# Reshaping a minibinder against a DUF4382 domain

The target is a DUF4382 domain-containing protein from Bacteroidota, and the sequence here may represent just one domain of it.

Target sequence: MKDSLTLLSLLLFVLSFTGCANNDPSINATRLRINLTDAATLVVSEFNVDIQKIEVATTDNTSDEEKWTTLDFNGGVFDVLPLSNGKSKQITDQYFPAGVMRKIKITFGNNSTLATSTGVKPLVLDPEVKDGVVVEVNTNLYANYVTSIMVDINAALSFYELNGNYFFKPVLRVFPETFGGSLKGYALPLEAAPVVVIVKDEDTLLTLPERSDGMFLFKGLKEGDWKILVYSTTDLGYRDTLFVDTVFTGKTRELKSKIVLKR

The starting design is an 83-residue minibinder: MRPHRRVVRRFRRRFRVGGKIVEIQIDEDEEGIFDVRIAIRYEGSDRPFRLRRTIELLDATPEELVEVIEAIARALARRVALS

Folding the sequences together gives this model.
């Protein structure tokens, strides 16, 4: 059942990929174009992330003092690109004392890469993340319970190019698997190569629908109304579309109809 | 030459994000199609990042469109390289 050789890649996650909203890290010295179909930019076929260490900060019911513990995780390099639309990889499975997980810290190594049409490009860690990335989680660790924590690395927003060099600045979202609700739908036609962006309050999430049938899935969504933008990445003349739909905790909201972009 | 479509409603927003100026213009035409323009630049620079899209609303209001575009523009402005 479990593929132990790939367990480490699950920490890299469910991917949320932006082509339009935040991903335009392809900003150049001159003009940055959002139209991904015009991108003389690199076509990325792998996003390999070097993860070295995972630490959690916990408290118990006797003190507010945070205790940091290093998880039993062997570091490695993981291609996160396939881990999207509900796909994920479990990379830890250990007993851990009950309490409250306040924070998680992920330390990245120096061996991250992008696979592009012109070859494999090394990613240089952005100085702001050289000592790891800390994310608040604030979730209960109940005794005699399985607690699954999702760590979502946004591949599209987590790298940028500057003067021919590529940099890694991870954009992470961390949530318990049981958190919130899910949103599922279909974005079509496939020839439009659509991208889906969803927005609620300050949260902006993105995914690339499956190439086979246009399916997209977001997990870990706050309950309430989400604004849903679907746009084409081609120059075939398709118009973007925006609508609102509601997510409920503990449920998967499947959109009533497929989203078919018009031209 | 394309016929000019009448703009029936215009939304404009301007704000700062970390030393950058964000400008948004959203024009609704007579057919209910929205032309969205975003420009992001450092203060004092004449080199903006520009985004332009054509959007049709389904089950959303123009005010909801403005909210989404503002959210996206803020996210873009935070992620624009500081060079």
């Amino acid at each position: 059942m479990k593929d132990s050789l790939t367990l480490l890649s699950l920490l890299l996650f469910v991917l949320s990929f932006t082509g339009c909203a935040n991903n335009d890290p392809s900003i150049n010295a001159t003009r940055l174009r959002i139209n991904l179909t015009d991108a003389a930019t690199l076509v990325v076929s792998e996003f390999n992330v070097d993860i070295q260490k995972i630490e959690v900060a916990t408290t118990d019911n006797t003190s507010d003092e945070e205790k940091w513990t290093t998880l039993d995780f062997n570091g490695g390099v993981f291609d996160v690109l396939p881990l999207s639309n509900g796909k994920s990889k479990q990379i830890t499975d250990q007993y851990f004392p009950a309490g409250v997980m306040r924070k998680i810290k992920i330390t990245f190594g120096n061996n991250s890469t992008l696979a592009t049409s012109t070859g494999v490009k090394p990613l240089v860690l952005d100085p702001e993340v050289k000592d790891g990335v800390v994310v608040e989680v604030n979730t209960n660790l109940y005794a005699n319970y399985v607690t699954s924590i999702m760590v979502d690395i946004n591949a599209a927003l987590s790298f940028y190019e500057l003067n021919g060099n590529y940099f890694f600045k991870p954009v992470l979202r961390v949530f318990p698997e049981t958190f919130g609700g899910s949103l599922k739908g279909y974005a079509l036609p496939l020839e439009a190569a659509p991208v889906v962006v969803i927005v609620k309050d300050e949260d902006t999430l993105l995914t690339l629908p499956e190439r086979s049938d246009g399916m997209f899935l977001f997990k870990g969504l706050k309950e309430g109304d989400w604004k849903i933008l679907v746009y084409s990445t081609t120059d075939l003349g398709y118009r973007d579309t925006l609508f609102v739909d509601t997510v409920f905790t503990g449920k998967t909201r499947e959109l009533k109809s497929k989203i078919v972009l018009k031209r | 030459m394309r016929p000019h479509r009448r703009v029936v409603r215009r939304f404009r927003r301007r704000f700062r994000v970390g030393g950058k100026i964000v400008e948004i213009q959203i024009d609704e035409d007579e057919e209910g199609i929205f032309d969205v323009r975003i420009a992001i630049r450092y203060e004092g620079s004449d080199r903006p990042f520009r985004l332009r899209r054509t959007i049709e609303l389904l089950d959303a209001t123009p005010e909801e469109l403005v909210e989404v575009i503002e959210a996206i523009a803020r996210a873009l402005a935070r992620r624009v390289a500081l060079s």

Every structure and binding outcome below comes from prediction, not experiment.

The binder lays its fourth strand alongside a target strand, with backbone hydrogen bonds running from Thr54, Glu56, Leu58 and Asp59 to the target's Asp240, Leu242 and Val244. Binder residues Arg53 and Glu56 add salt bridges to Asp240 and Arg239, respectively. Next door, the binder's helix rests against the target's Val199, Lys227 and Leu242.

Each trial mutates the best design so far, called the parent, and is compared with it. Mutated positions always belong to the binder.

## Trial 1: E64D

Glu64, in the helix, leans against the target's Lys227. The prediction for E64D is that it probably makes a better binder, so it is carried forward.

Asp64 still touches Lys227. It offers the same negative charge on a shorter, less flexible arm, which may suit the neighboring lysine, though the contacts alone don't explain the gain.

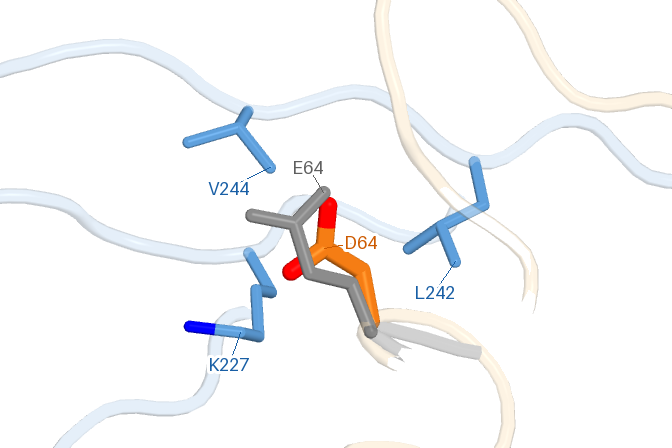
E64D near the target's Lys227, Leu242 and Val244, with the old side chain gray, the new one orange and target residues blue, as in all the close-ups. Only one of the repeated predictions is pictured each time, with dashes for its possible hydrogen bonds; a bond that most other predictions lack is treated as absent in the text.

## Trial 2: I55V

Ile55, on the fourth strand, touches the target's Leu229 and Asp240. Modelling I55V suggests better binding to the target, and the mutation joins the parent.

Val55 stays against Asp240 but no longer reaches Leu229. Valine keeps the branched shape that favors strands, and being smaller, it may let the two surfaces settle together more easily.

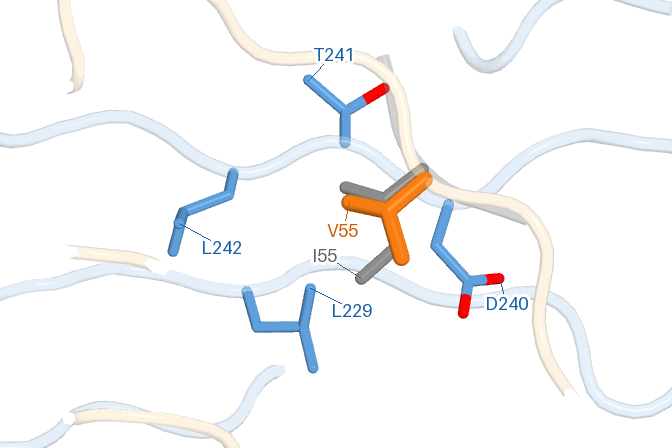
I55V beside the target's Leu229, Asp240, Thr241 and Leu242.

## Trial 3: E67N and L82F

Glu67, in the helix, forms a salt bridge with the target's Lys227, while Leu82, in the tail, only grazes Leu162. When E67N and L82F are introduced, the predicted complex is about as tight as before. The parent stands.

Asn67 touches Lys227 without a charge to pair with it, and a salt bridge that the parent makes from Asp64 to that lysine also disappears. Phe82 merely brushes Glu161. These charge pairs may matter less than they appear to, although the two mutations could offset each other.

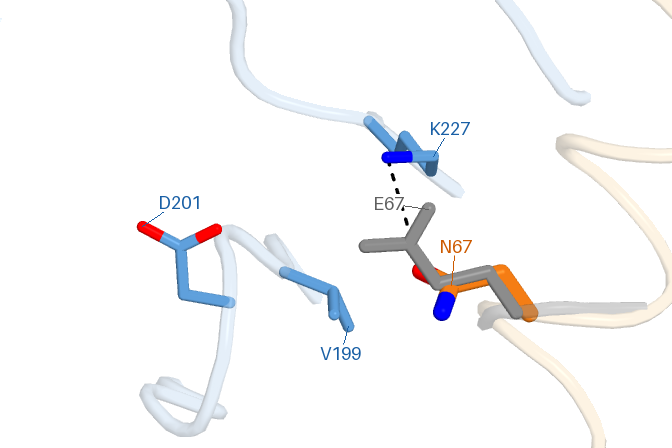
E67N with the target's Val199, Asp201 and Lys227.

## Trial 4: A81I and L82F

Both positions lie in the tail, where Ala81 skims the target's Glu161 and Leu162, and Leu82 skims Leu162. If A81I and L82F are made, binding is expected to be comparable, and neither is kept.

Neither Ile81 nor Phe82 holds a steady contact with the target. Larger hydrophobic side chains presumably add little when they have no surface to bury themselves against.

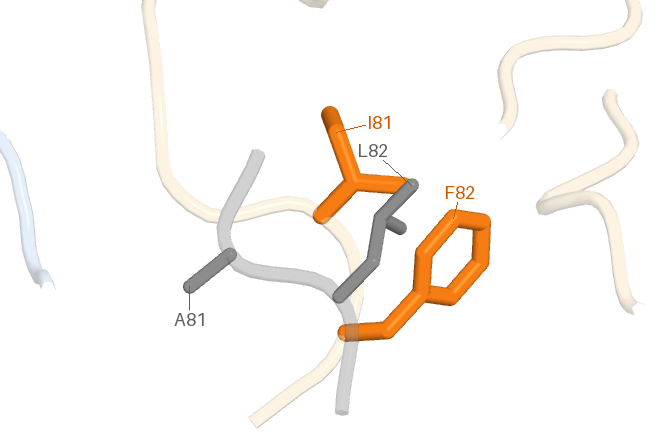
A81I and L82F, with the old binder overlaid on the new pose and no target residue near enough to draw.

## Trial 5: L57I and R79Q

Leu57, on the fourth strand, rests on the target's Leu242, and Arg79, late in the helix, rests on Leu157. Together, L57I and R79Q yield what is predicted to be a better binder, and both enter the parent.

Ile57 keeps the Leu242 contact. Gln79 hydrogen-bonds to the target's Thr41 and to the backbone of Ala155, Ala156 and Phe159, while nestling against Val43, Ala156 and Phe159. Nearby, the binder's Lys20 gains a salt bridge and Tyr42 a hydrogen bond, both with the target's Glu161, and Arg78 meets Tyr160. The binder's Ala71 loses touch with Val199.

A glutamine amide can both donate and accept hydrogen bonds, which plausibly suits this exposed target backbone. Still, this trial alone can't divide the credit between the mutations.

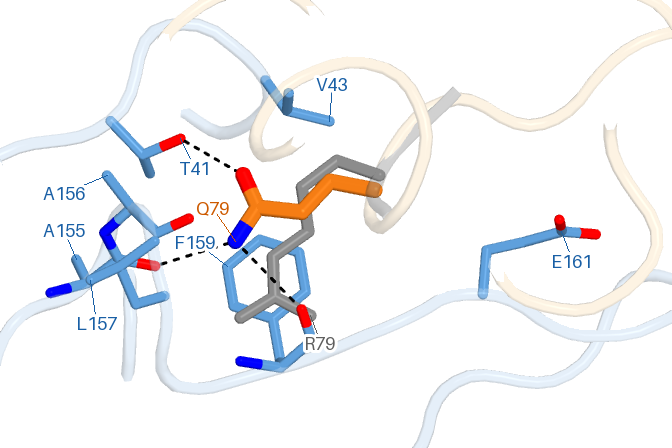
R79Q among the target's Thr41, Val43, Ala155, Ala156, Leu157, Phe159 and Glu161, with the old binder overlaid on the new pose.

## Trial 6: G18I and R53K

Gly18, in a loop, lightly brushes the target's Leu162. Arg53, on the fourth strand, forms a salt bridge with Asp240 and a hydrogen bond to the backbone of Ser232. Modelling G18I with R53K points to poorer binding, so the pair is dropped.

Lys53 preserves both interactions and also touches Tyr231, while Ile18 finds no steady partner. The binder shifts on the target: Ala71 regains Val199, but Lys20 and Tyr42 let go of Glu161, and Arg78 leaves Tyr160. Since those losses lie near where Gly18 sat, the bulky isoleucine is the likelier cause.

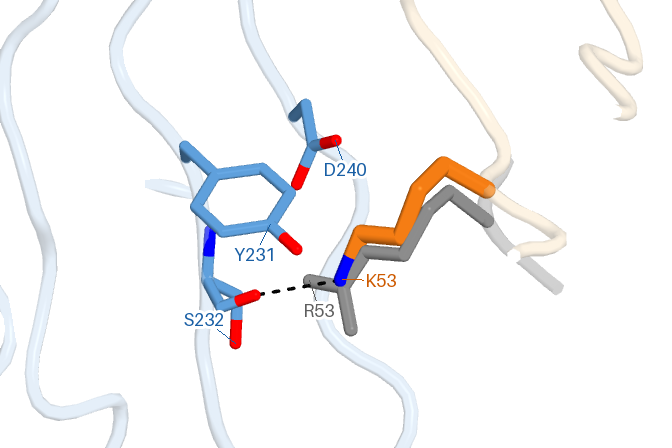
R53K with the target's Tyr231, Ser232 and Asp240.

## Trial 7: G18I and D59N

Gly18 again starts at the fringe of the target's Leu162. Asp59, just past the fourth strand, makes a backbone hydrogen bond with Val244. With G18I and D59N introduced, the complex is computed to be weaker, and the parent is unchanged.

Ile18 now touches Tyr160, yet the same links from Lys20, Tyr42 and Arg78 vanish. Asn59 loses the backbone bond and only grazes Phe243 and Val244. The repeated losses suggest that this loop needs glycine's small size or flexibility, but G18I is never tested alone, and D59N may contribute.

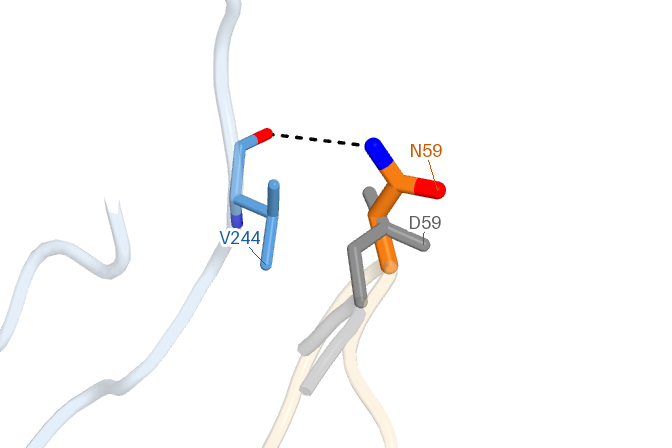
D59N beside the target's Val244.

## Trial 8: L58G

Leu58, on the fourth strand, lays its side chain against the target's Thr241 and bonds through its backbone to Leu242. If L58G is made, predicted binding stays much the same, so the parent keeps leucine.

Gly58 gives up Thr241 but retains the backbone hydrogen bond. The strand pairing seems to be this position's main contribution.

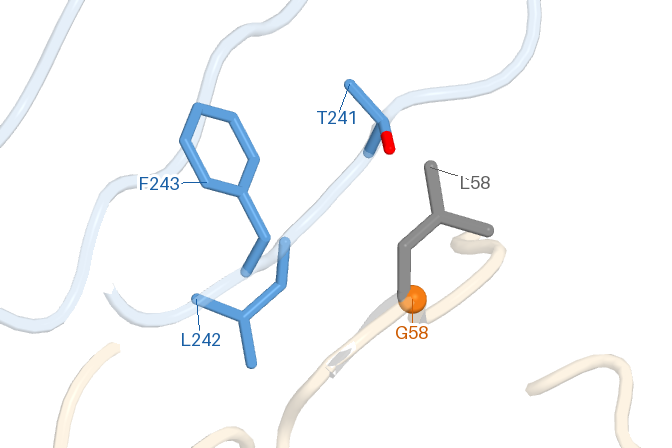
L58G across from the target's Thr241, Leu242 and Phe243.

## Trial 9: R53K and A81N

Arg53 engages the target's Ser232 and Asp240, and Ala81 in the current parent sits against Glu161. By prediction, R53K with A81N is probably a neutral change, and it is not adopted.

Lys53 reproduces arginine's hydrogen bond and salt bridge, and Asn81 stays on Glu161. The binder's Tyr42 and Glu56 also settle against Glu161 and Arg239, respectively. Either positive side chain appears adequate at 53, which strengthens the case against G18I in trial 6.

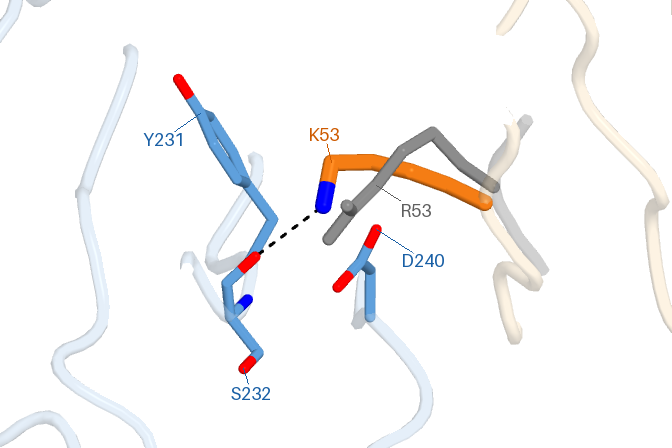
R53K alongside the target's Tyr231, Ser232 and Asp240.

## Trial 10: Q25R and E56D

Gln25, on the second strand, has no lasting contact with the target. Glu56 forms a salt bridge with the target's Arg239 and backbone bonds with Asp240 and Leu242. Modelling Q25R and E56D suggests unchanged binding, and the parent carries on without them.

Arg25 also stays clear of the target. Asp56 lies against Arg239 and keeps the salt bridge and backbone bonds, so the shorter acid apparently reaches far enough.

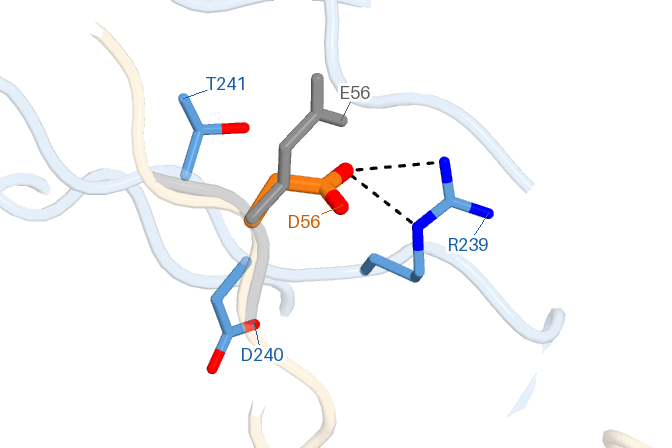
E56D next to the target's Arg239, Asp240 and Thr241.

## Trial 11: I72V

Ile72, in the helix, contacts the target's Val197. When I72V is introduced, the modelled complex is essentially no tighter or weaker, so isoleucine remains.

Val72 still meets Val197. This hydrophobic contact seems to tolerate a slightly smaller side chain.

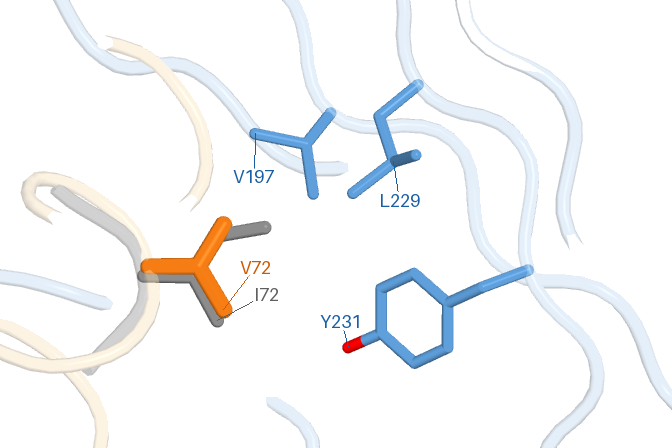
I72V facing the target's Val197, Leu229 and Tyr231.

## Trial 12: I57L

Ile57 rests on the target's Leu242, and this mutation restores the original residue. If I57L is made, binding is expected to be similar, and the parent retains Ile57.

Leu57 covers Leu242 as well. Because undoing L57I makes little difference, the predicted gain in trial 5 most likely belongs to R79Q.

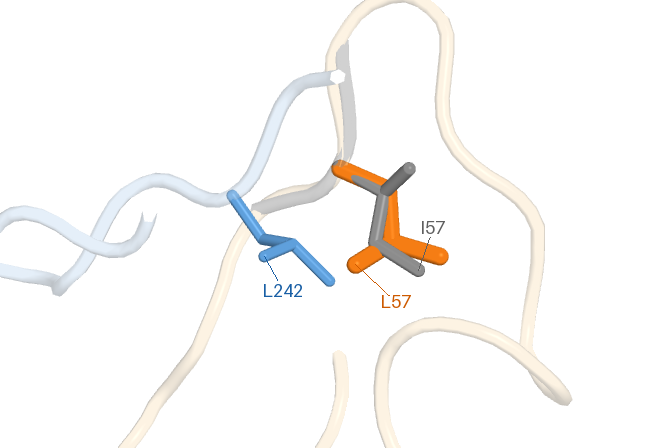
I57L against the target's Leu242.

## Trial 13: D59E

Asp59 holds the end of the strand pairing through its backbone bond to the target's Val244. D59E is predicted to be a neutral change and is left behind.

Glu59 keeps that bond, so side-chain length seems unimportant here. Asn59 lost it in trial 7, but whether the missing charge or the accompanying G18I was responsible is unresolved.

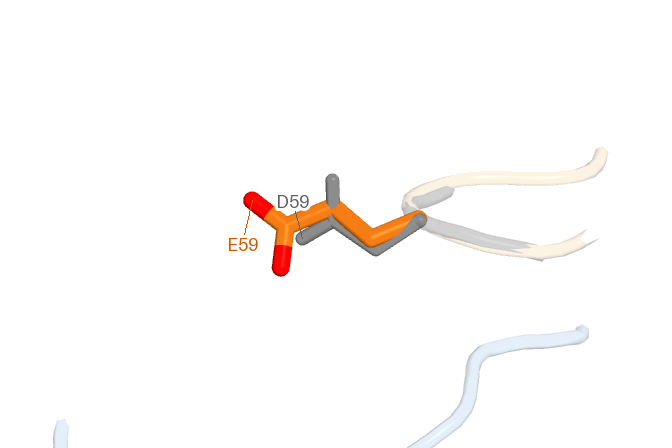
D59E, with no target residue close enough to draw.

## Trial 14: E67Q

Glu67 pairs its charge with the target's Lys227. Modelling E67Q indicates about the same binding, and the parent keeps glutamate.

Gln67 stays against the lysine, with a hydrogen bond in place of the salt bridge. Together with Asn67 in trial 3, this suggests that a neutral polar side chain is sufficient.

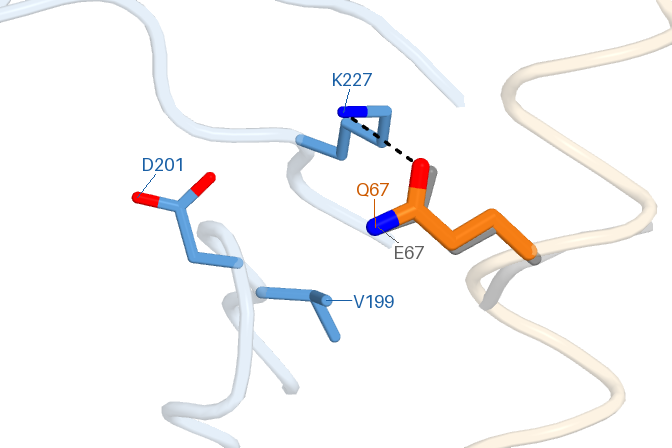
E67Q near the target's Val199, Asp201 and Lys227.

## Trial 15: V68E

Val68, in the helix, sits among the target's Val199, Lys227, Leu229 and Leu242. When V68E is introduced, the predicted complex is weaker, so the mutation is discarded.

Glu68 has the same neighbors and adds a hydrogen bond to the backbone of the target's Ile228, while the binder's Glu56 loses its salt bridge with Arg239. Burying a charge in this largely hydrophobic patch probably costs more than the new bond returns.

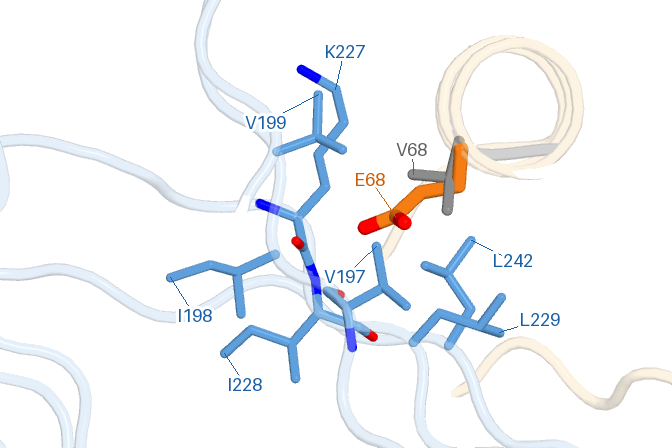
V68E surrounded by target residues including Val199, Lys227, Ile228, Leu229 and Leu242.

## The final design

The best design is the one from trial 5, carrying I55V, L57I, E64D and R79Q. It is predicted to bind far better than the starting design, and its interface is modelled with confidence.

Final sequence: MRPHRRVVRRFRRRFRVGGKIVEIQIDEDEEGIFDVRIAIRYEGSDRPFRLRRTVEILDATPEDLVEVIEAIARALARQVALS

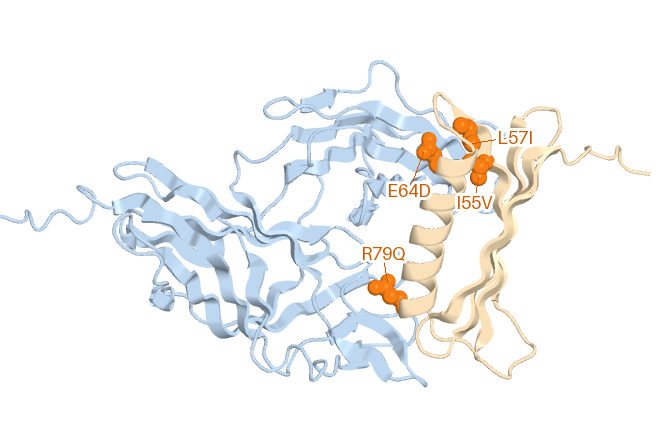
The whole final complex, with the target pale blue, the binder pale orange and side chains that differ from the start as orange spheres.

## What this target wants

The predictions favor a binder that pairs a strand with the target from Asp240 to Val244, using the backbone of positions 54, 56, 58 and 59. Along that strand, arginine or lysine at 53 suits the target's Asp240, and either acid at 56 suits Arg239. Valine is preferred to isoleucine at 55, leucine and isoleucine both work at 57, and the side chain at 58 appears dispensable.

On the helix, the models favor hydrophobic residues at 68 and 72, facing the target's patch of Val197, Val199, Leu229 and Leu242. Beside Lys227, aspartate does better than glutamate at 64, while 67 accepts an acid or an amide. Glutamine at 79 is favored for hydrogen bonding to the target's Thr41 and the backbone around Ala156, with the binder's Lys20, Tyr42 and Arg78 engaging Tyr160 and Glu161 nearby.

The predictions argue against glutamate at 68 and, less conclusively, against bulk in place of Gly18. Larger hydrophobic residues at 81 and 82 bring no predicted benefit.